# Ranking minibinder variants against a KTSC domain protein

The target is a KTSC domain-containing protein from Pseudomonadota.

Target sequence: MSKLSAINMQQIESSQIHSIGHDSVSNTLAIRFKSKGEPAALYHYKNVSADEYAAFSGAESIGSHFYRNIKADTDRYPFQRINEKKDDE

Starting minibinder: NNNSSAAYGYKRLTLMIVEDRLFVFITKSDGKKIVIVIEKEGNVSIEELPYYLYADDEEEKITFKEFLEILRKILPKSAIEEVFRAIEKLLQ

Predicted starting complex, target first:
């Protein structure tokens, strides 16, 4: 828990995305997706600069911007699902 | 990958399944990008799946019929078949 230095998240209005956040030290974009209308999996996307996050978070449709510009380019923005469950050990 | 795409309305088609979602990424001939996201739901038919269109700076829930119309305007038949094989894989 404390190891991850949780990225601050802000809830947004989107059919697909519950909340977004950014860590400018690590250039990490955090996205919590929805599943069946509920907050669900947390993903981190690497190599997202503060300028890129500003463009993304200020877009008229944050979901559209993300899918068209970030998710589509997995070579530039590698991603991983964040395991939030401790008891898998 | 279908590199003969220059004769049609697109430059690139990429298909990606992550969790219960299929992503259909299309770069059109004019360089504009659209994404269609298809969510897996229970035991429903392909026609009943939720389809979401992301174009320009907008998102829109679309019907299966609208999804087909978009594909037919942009993609050749062989690419459309690849999309449907990916939908089948999503539903396995």

All structures and binding changes described here are computed predictions, not laboratory measurements.

## 1. p.Asp56Gln

The binder's Asp56 sits in a loop, where its backbone hydrogen-bonds to the target's Ser64 and Arg68. The mutation lengthens the side chain and removes its charge.

The variant ranks far lower than the starting design and has no reliable predicted pose. Glutamine offers the same backbone groups, so the contacts alone do not explain the loss. Aspartate often stabilizes turns, and may help shape this loop.

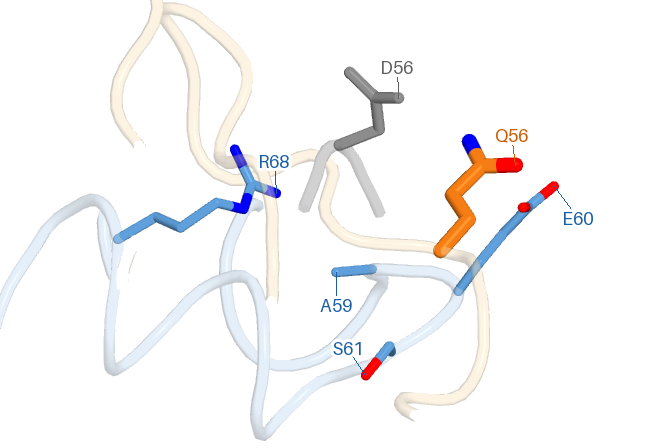
Close-up of p.Asp56Gln laid onto the earlier pose, with the old side chain in gray, the new one in orange, and target residues Ala59, Glu60, Ser61 and Arg68 in blue. Here and below, any dashes link polar atoms that lie close in one sampled model; a bond that most other predictions lack is treated as absent in the text.

## 2. p.Tyr54Glu

Tyr54, on the binder's fourth strand, rests against Gly63, Ser64 and Tyr67 in a helical part of the target. Glutamate replaces its ring with a flexible, charged group.

This is a far poorer predicted binder, and the starting design stays. No convincing complex emerges. A helical glycine leaves a shallow surface that a flat ring can cover, and a carboxylate, which is costly to remove from water, is probably a bad substitute.

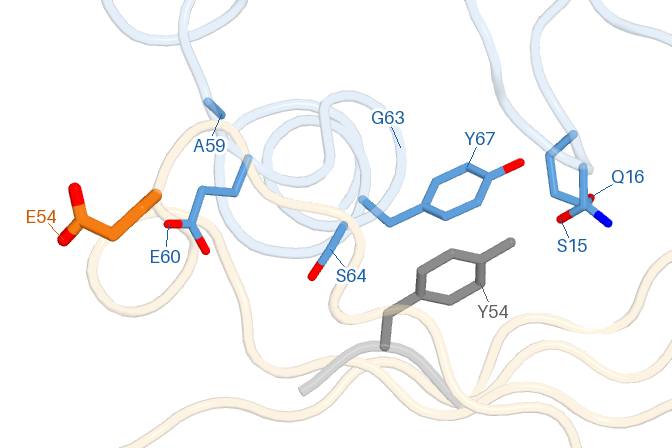
The p.Tyr54Glu mutation on the earlier pose, with target residues including Gly63, Ser64 and Tyr67.

## 3. p.Phe23Asn

On the binder's second strand, Phe23 lies against the target's Tyr67 and Lys71. Asparagine is smaller and polar.

The variant ranks higher and becomes the best design so far. Asn23 only grazes those two target residues. Elsewhere, binder Tyr52 gains contact with target Gln16, while binder Glu39 loses its hydrogen bond to that residue. The phenyl ring may have been crowding the interface, so that removing it lets the sheet settle differently.

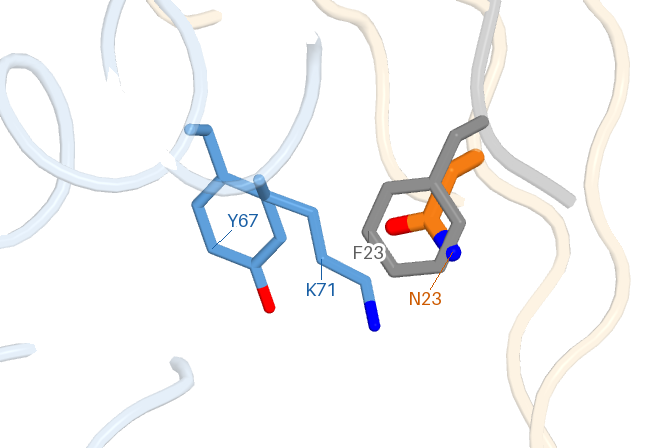
The p.Phe23Asn mutation beside target residues Tyr67 and Lys71.

## 4. p.Tyr54Trp

With Asn23 in place, the binder's Tyr54 hydrogen-bonds to target Ser15 and nestles among target Gln16, Gly63, Ser64 and Tyr67. Tryptophan keeps an aromatic face but is larger and has no hydroxyl.

The variant ranks far below the best design so far and is dropped. Its placement on the target is uncertain. The double ring is plausibly too broad for the site and unable to reproduce the bond to Ser15.

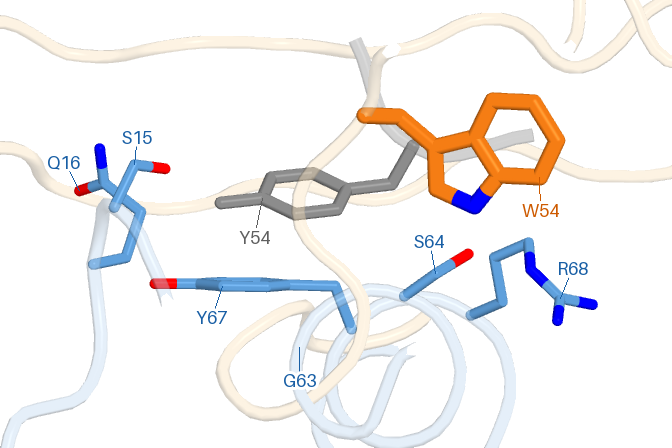
The p.Tyr54Trp mutation on the earlier pose, among target residues including Ser15, Gln16 and Tyr67.

## 5. p.Tyr54Ala

Alanine cuts the same binder tyrosine back to a methyl group, removing the ring that spans the target's Ser15 loop and the helix around Gly63.

Again the result is a far poorer predicted binder, with no dependable pose. Since charged, larger and smaller replacements all fail, the site appears to favor tyrosine's particular size and shape, perhaps along with its hydroxyl.

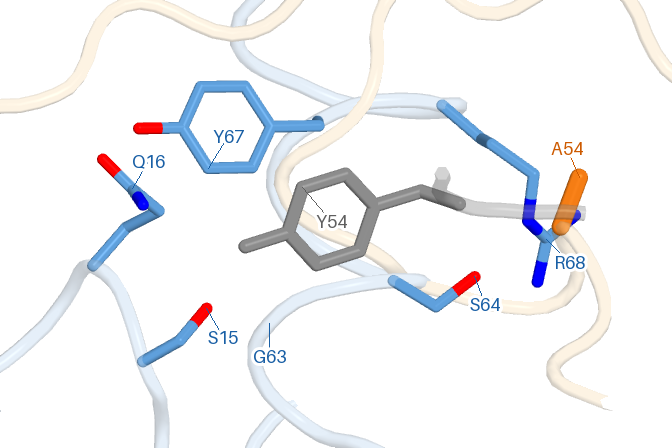
The p.Tyr54Ala mutation on the earlier pose, with target residues including Ser15, Gly63, Ser64 and Tyr67.

## 6. p.Lys33Tyr

Lys33, on the binder's third strand, lies against the target's Arg68. Tyrosine exchanges its flexible, positive side chain for a neutral ring.

The variant ranks far lower, so Lys33 is kept. The prediction does not settle on a bound arrangement. Although aromatic rings can stack on arginine, a rigid ring here may be unable to follow the path of a slender lysine.

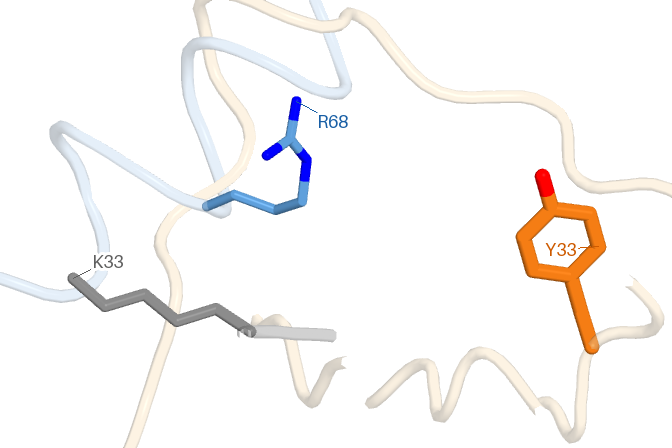
The p.Lys33Tyr mutation on the earlier pose, next to target Arg68.

## 7. p.Tyr52Gln

The binder's Tyr52, on the fourth strand, covers Ser15 and Gln16 in a target loop. Glutamine can still form hydrogen bonds but has no ring.

This makes a far poorer predicted binder, and the mutation is discarded. With no trustworthy pose to inspect, one reasonable inference is that the loop needs a broad, firm surface to lean on.

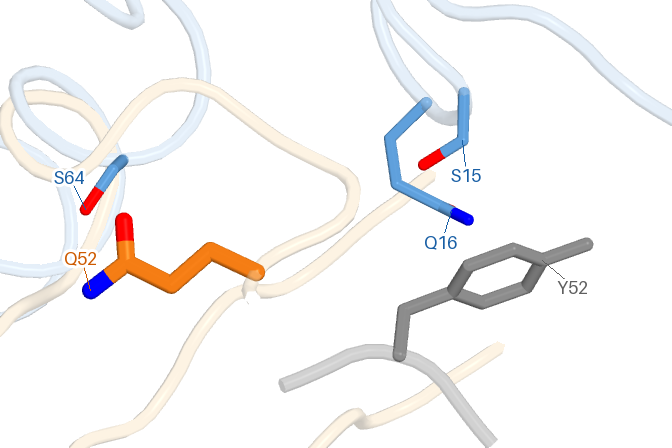
The p.Tyr52Gln mutation on the earlier pose, with target Ser15, Gln16 and Ser64.

## 8. p.Glu59Thr

From the binder's fifth strand, Glu59 touches target Ser15 and hydrogen-bonds to both its side chain and its backbone. Threonine is shorter and uncharged, and generally suits strands.

The variant falls far down the ranking and is not kept. Its binding mode is unclear. Threonine probably cannot stand in for a carboxylate that reaches out to accept hydrogen bonds from the target loop.

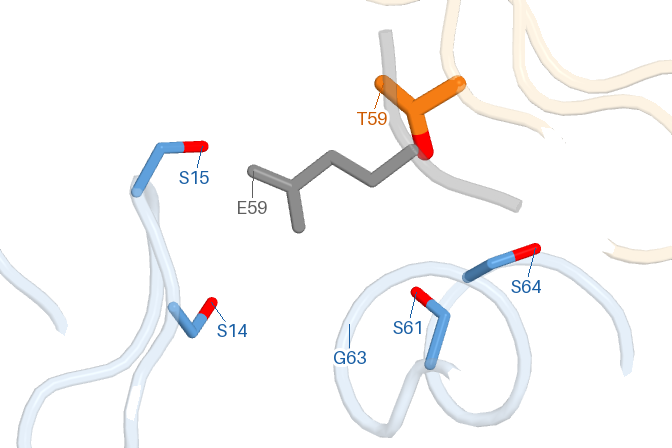
The p.Glu59Thr mutation with target residues including Ser14, Ser15 and Ser64.

## 9. p.Glu58Lys

The neighboring binder residue, Glu58, hydrogen-bonds through its backbone to target Ser64. Lysine reverses the side chain's charge.

The variant is a better predicted binder, and Lys58 joins Asn23 in the best design so far. The backbone bond persists and no new contact accounts for the gain. Longer-range electrostatics may contribute: this stretch of the binder is very acidic, and its Asp57 lies close to target Glu60, so a positive charge could ease repulsion.

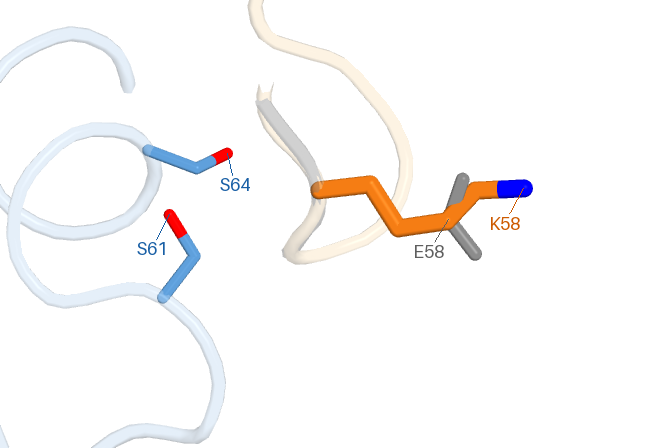
The p.Glu58Lys mutation near target Ser61 and Ser64.

## 10. p.Arg21Lys

Arg21, on the binder's second strand, touches and hydrogen-bonds to target Gln16, and also bonds to the backbone of target Lys34. Lysine carries the same charge on a smaller tip.

This variant ranks higher, and Lys21 is carried forward. It preserves the arginine's contacts. Around it, binder Val37 now meets target Gln16 and binder Glu39 meets target Lys36, while binder Tyr52 loses touch with Gln16. The compact amine may let neighboring side chains fit more closely.

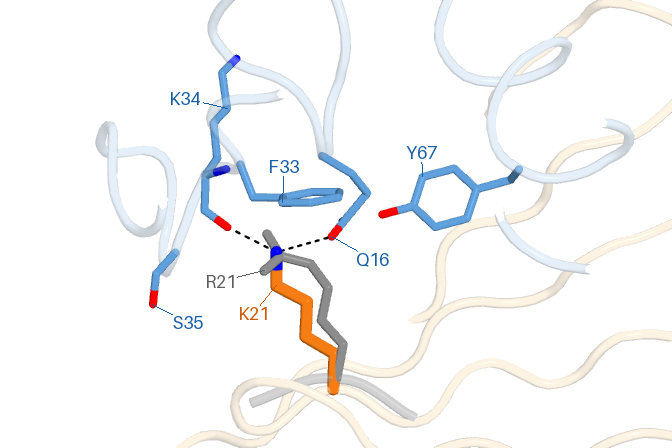
The p.Arg21Lys mutation with target residues including Gln16, Lys34 and Ser35.

## 11. p.Tyr52Gly

The binder's Tyr52 now rests only on target Ser15. Glycine removes the side chain altogether.

The result is a far poorer predicted binder that cannot be placed with confidence, so tyrosine stays. As with glutamine, losing the ring probably deprives the target loop of support. Glycine may also loosen the strand that carries binder Tyr54.

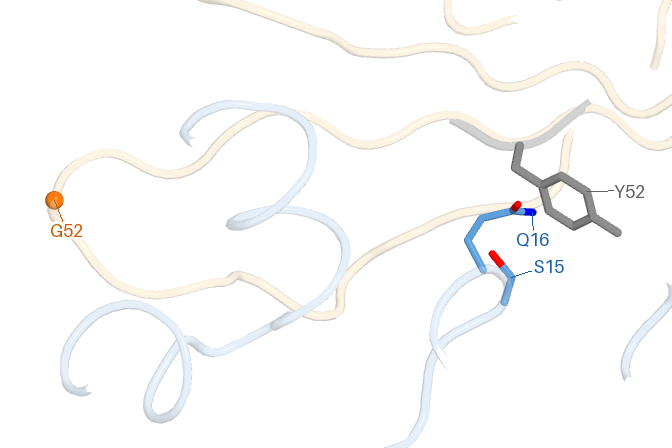
The p.Tyr52Gly mutation on the earlier pose, beside target Ser15 and Gln16.

## 12. p.Glu19Arg

Glu19, in a binder loop, forms a salt bridge with target Arg81 and both touches and hydrogen-bonds to target Tyr43. Arginine is longer and oppositely charged.

The variant ranks far lower and is set aside. No well-defined complex is predicted. The likely cause is that an attractive charge pair becomes a repulsive one, while the hydroxyl of Tyr43 loses its acceptor.

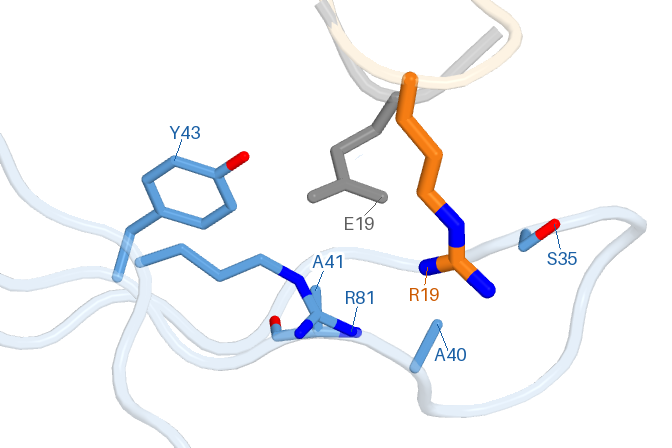
The p.Glu19Arg mutation on the earlier pose, with target residues including Tyr43 and Arg81.

## 13. p.Asn23Phe

The binder's Asn23 makes only glancing contact with target Tyr67 and Lys71. This mutation restores the starting phenylalanine, now alongside binder Lys21 and Lys58.

The variant is a far poorer predicted binder, and Asn23 is retained. The ring again lies against Tyr67 and Lys71. Binder Asp20 gains a hydrogen bond to target Ser35, and the backbone of binder Asp56 bonds to target Ser64 and Arg68. However, binder Val37 and Glu39 lose their packing against target Gln16 and Lys36, respectively. Both comparisons at position 23 suggest that the ring imposes a less favorable fit, even though it adds local contact.

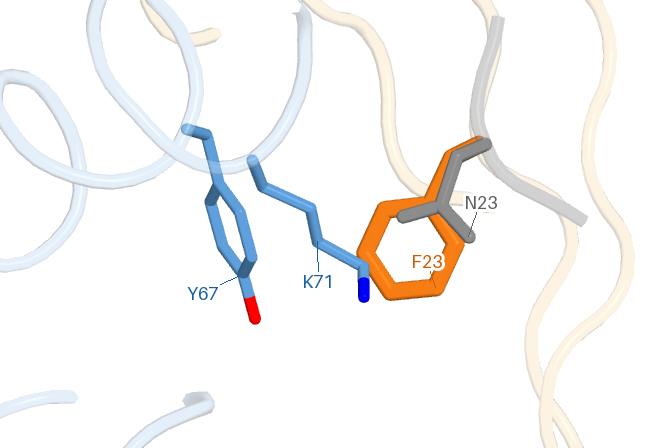
The p.Asn23Phe mutation facing target Tyr67 and Lys71.

## 14. p.Val83Ile

Val83 belongs to the binder's second helix and has no consistent contact with the target. Isoleucine adds one carbon.

The ranking is essentially unchanged, and valine stays. Ile83 does not engage the target either. Binder Glu19 picks up contact with target Ala41, and the backbone bonds from binder Asp56 to target Ser64 and Arg68 appear again, without evident benefit. A conservative change away from the interface seems simply to be tolerated.

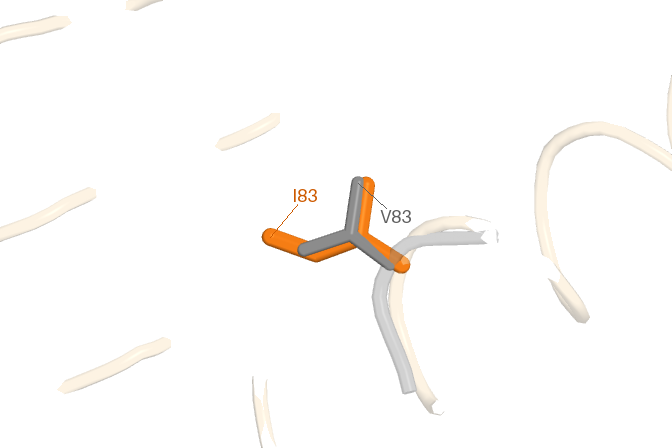
The p.Val83Ile mutation, with no target residue near enough to be drawn.

## 15. p.Glu59Asp

In the best design so far, binder Glu59 touches and hydrogen-bonds to target Ser14 and also bonds to the backbone of target Ser15. Aspartate keeps the carboxylate on a chain one carbon shorter.

The variant ranks far lower, has no credible pose and is dropped. Taken with the threonine result, this suggests that reach matters: a negative charge is not enough unless it can get to the serine loop.

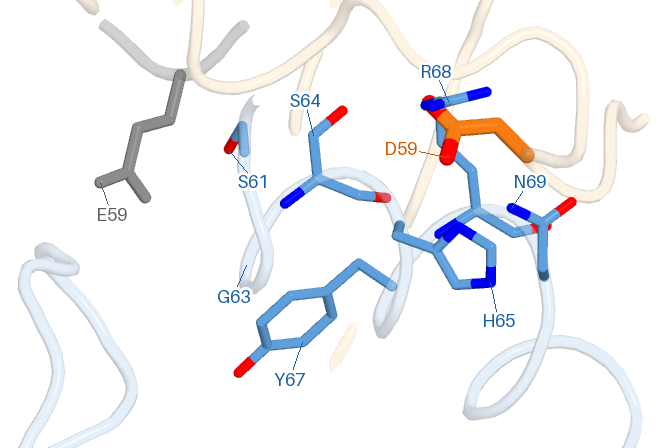
The p.Glu59Asp mutation on the earlier pose, with target residues including Ser61, Gly63 and Ser64.

## 16. p.Lys33Arg

The binder's Lys33 still leans on target Arg68. Arginine remains long, flexible and positive, with more hydrogen-bond donors.

The variant ranks about level with the best design so far, so lysine is kept. Arg33 maintains contact with Arg68, hydrogen-bonds to its backbone and also reaches target Ala72. In light of the tyrosine result, the position seems to prefer a flexible, basic side chain, but the added contacts bring no clear predicted gain.

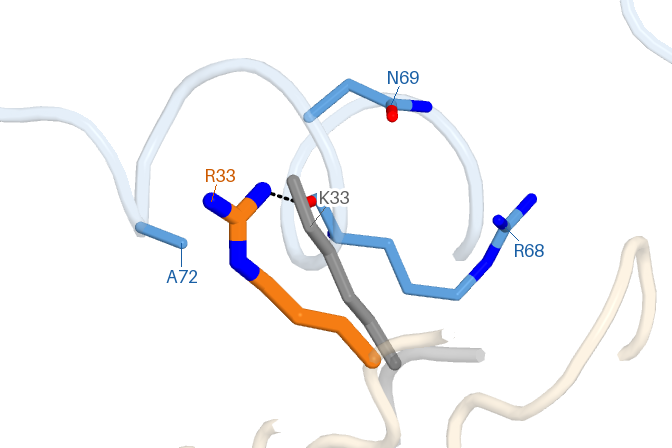
The p.Lys33Arg mutation with target Arg68, Asn69 and Ala72.

## The final design and what the target favors

The best design overall carries p.Arg21Lys, p.Phe23Asn and p.Glu58Lys. It is a far better predicted binder than the start, and its interface is modelled with confidence.

Final sequence: NNNSSAAYGYKRLTLMIVEDKLNVFITKSDGKKIVIVIEKEGNVSIEELPYYLYADDKEEKITFKEFLEILRKILPKSAIEEVFRAIEKLLQ

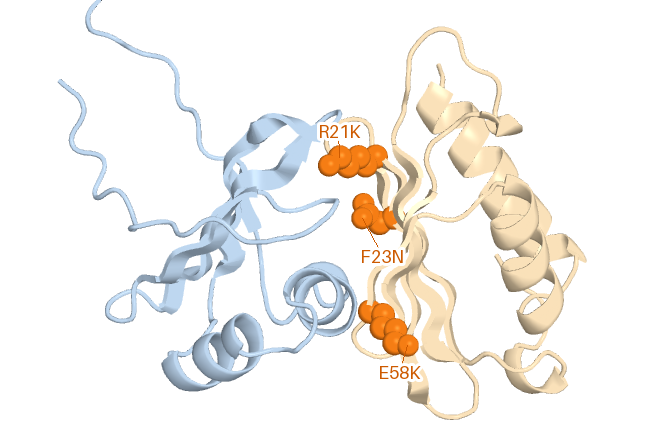
The whole final complex, with the target in pale blue, the binder in pale orange and side chains that differ from the start as orange spheres.

The predictions favor a binder sheet that spans the target's Ser14–Gln16 loop and its helical surface from Gly63 to Ala72. Tyrosine suits binder position 54, where it bridges the two, and position 52, where it supports the loop. Position 59 favors the full reach of glutamate, while a glutamate at 19 pairs with target Tyr43 and Arg81. Binder Val18, Phe25, Val35 and Val37 supply nonpolar packing, and Asp57 forms a salt bridge with target Arg68, although no variant tests these positions.

On the binder, lysine is preferred over arginine at 21 and over glutamate at 58, and either lysine or arginine serves at 33. At 23, small, polar asparagine outranks phenylalanine despite touching less of the target. The predictions argue against resizing or charging position 54, removing the ring at 52, shortening 59, reversing the charge at 19, placing tyrosine at 33, or exchanging the loop's Asp56 for glutamine.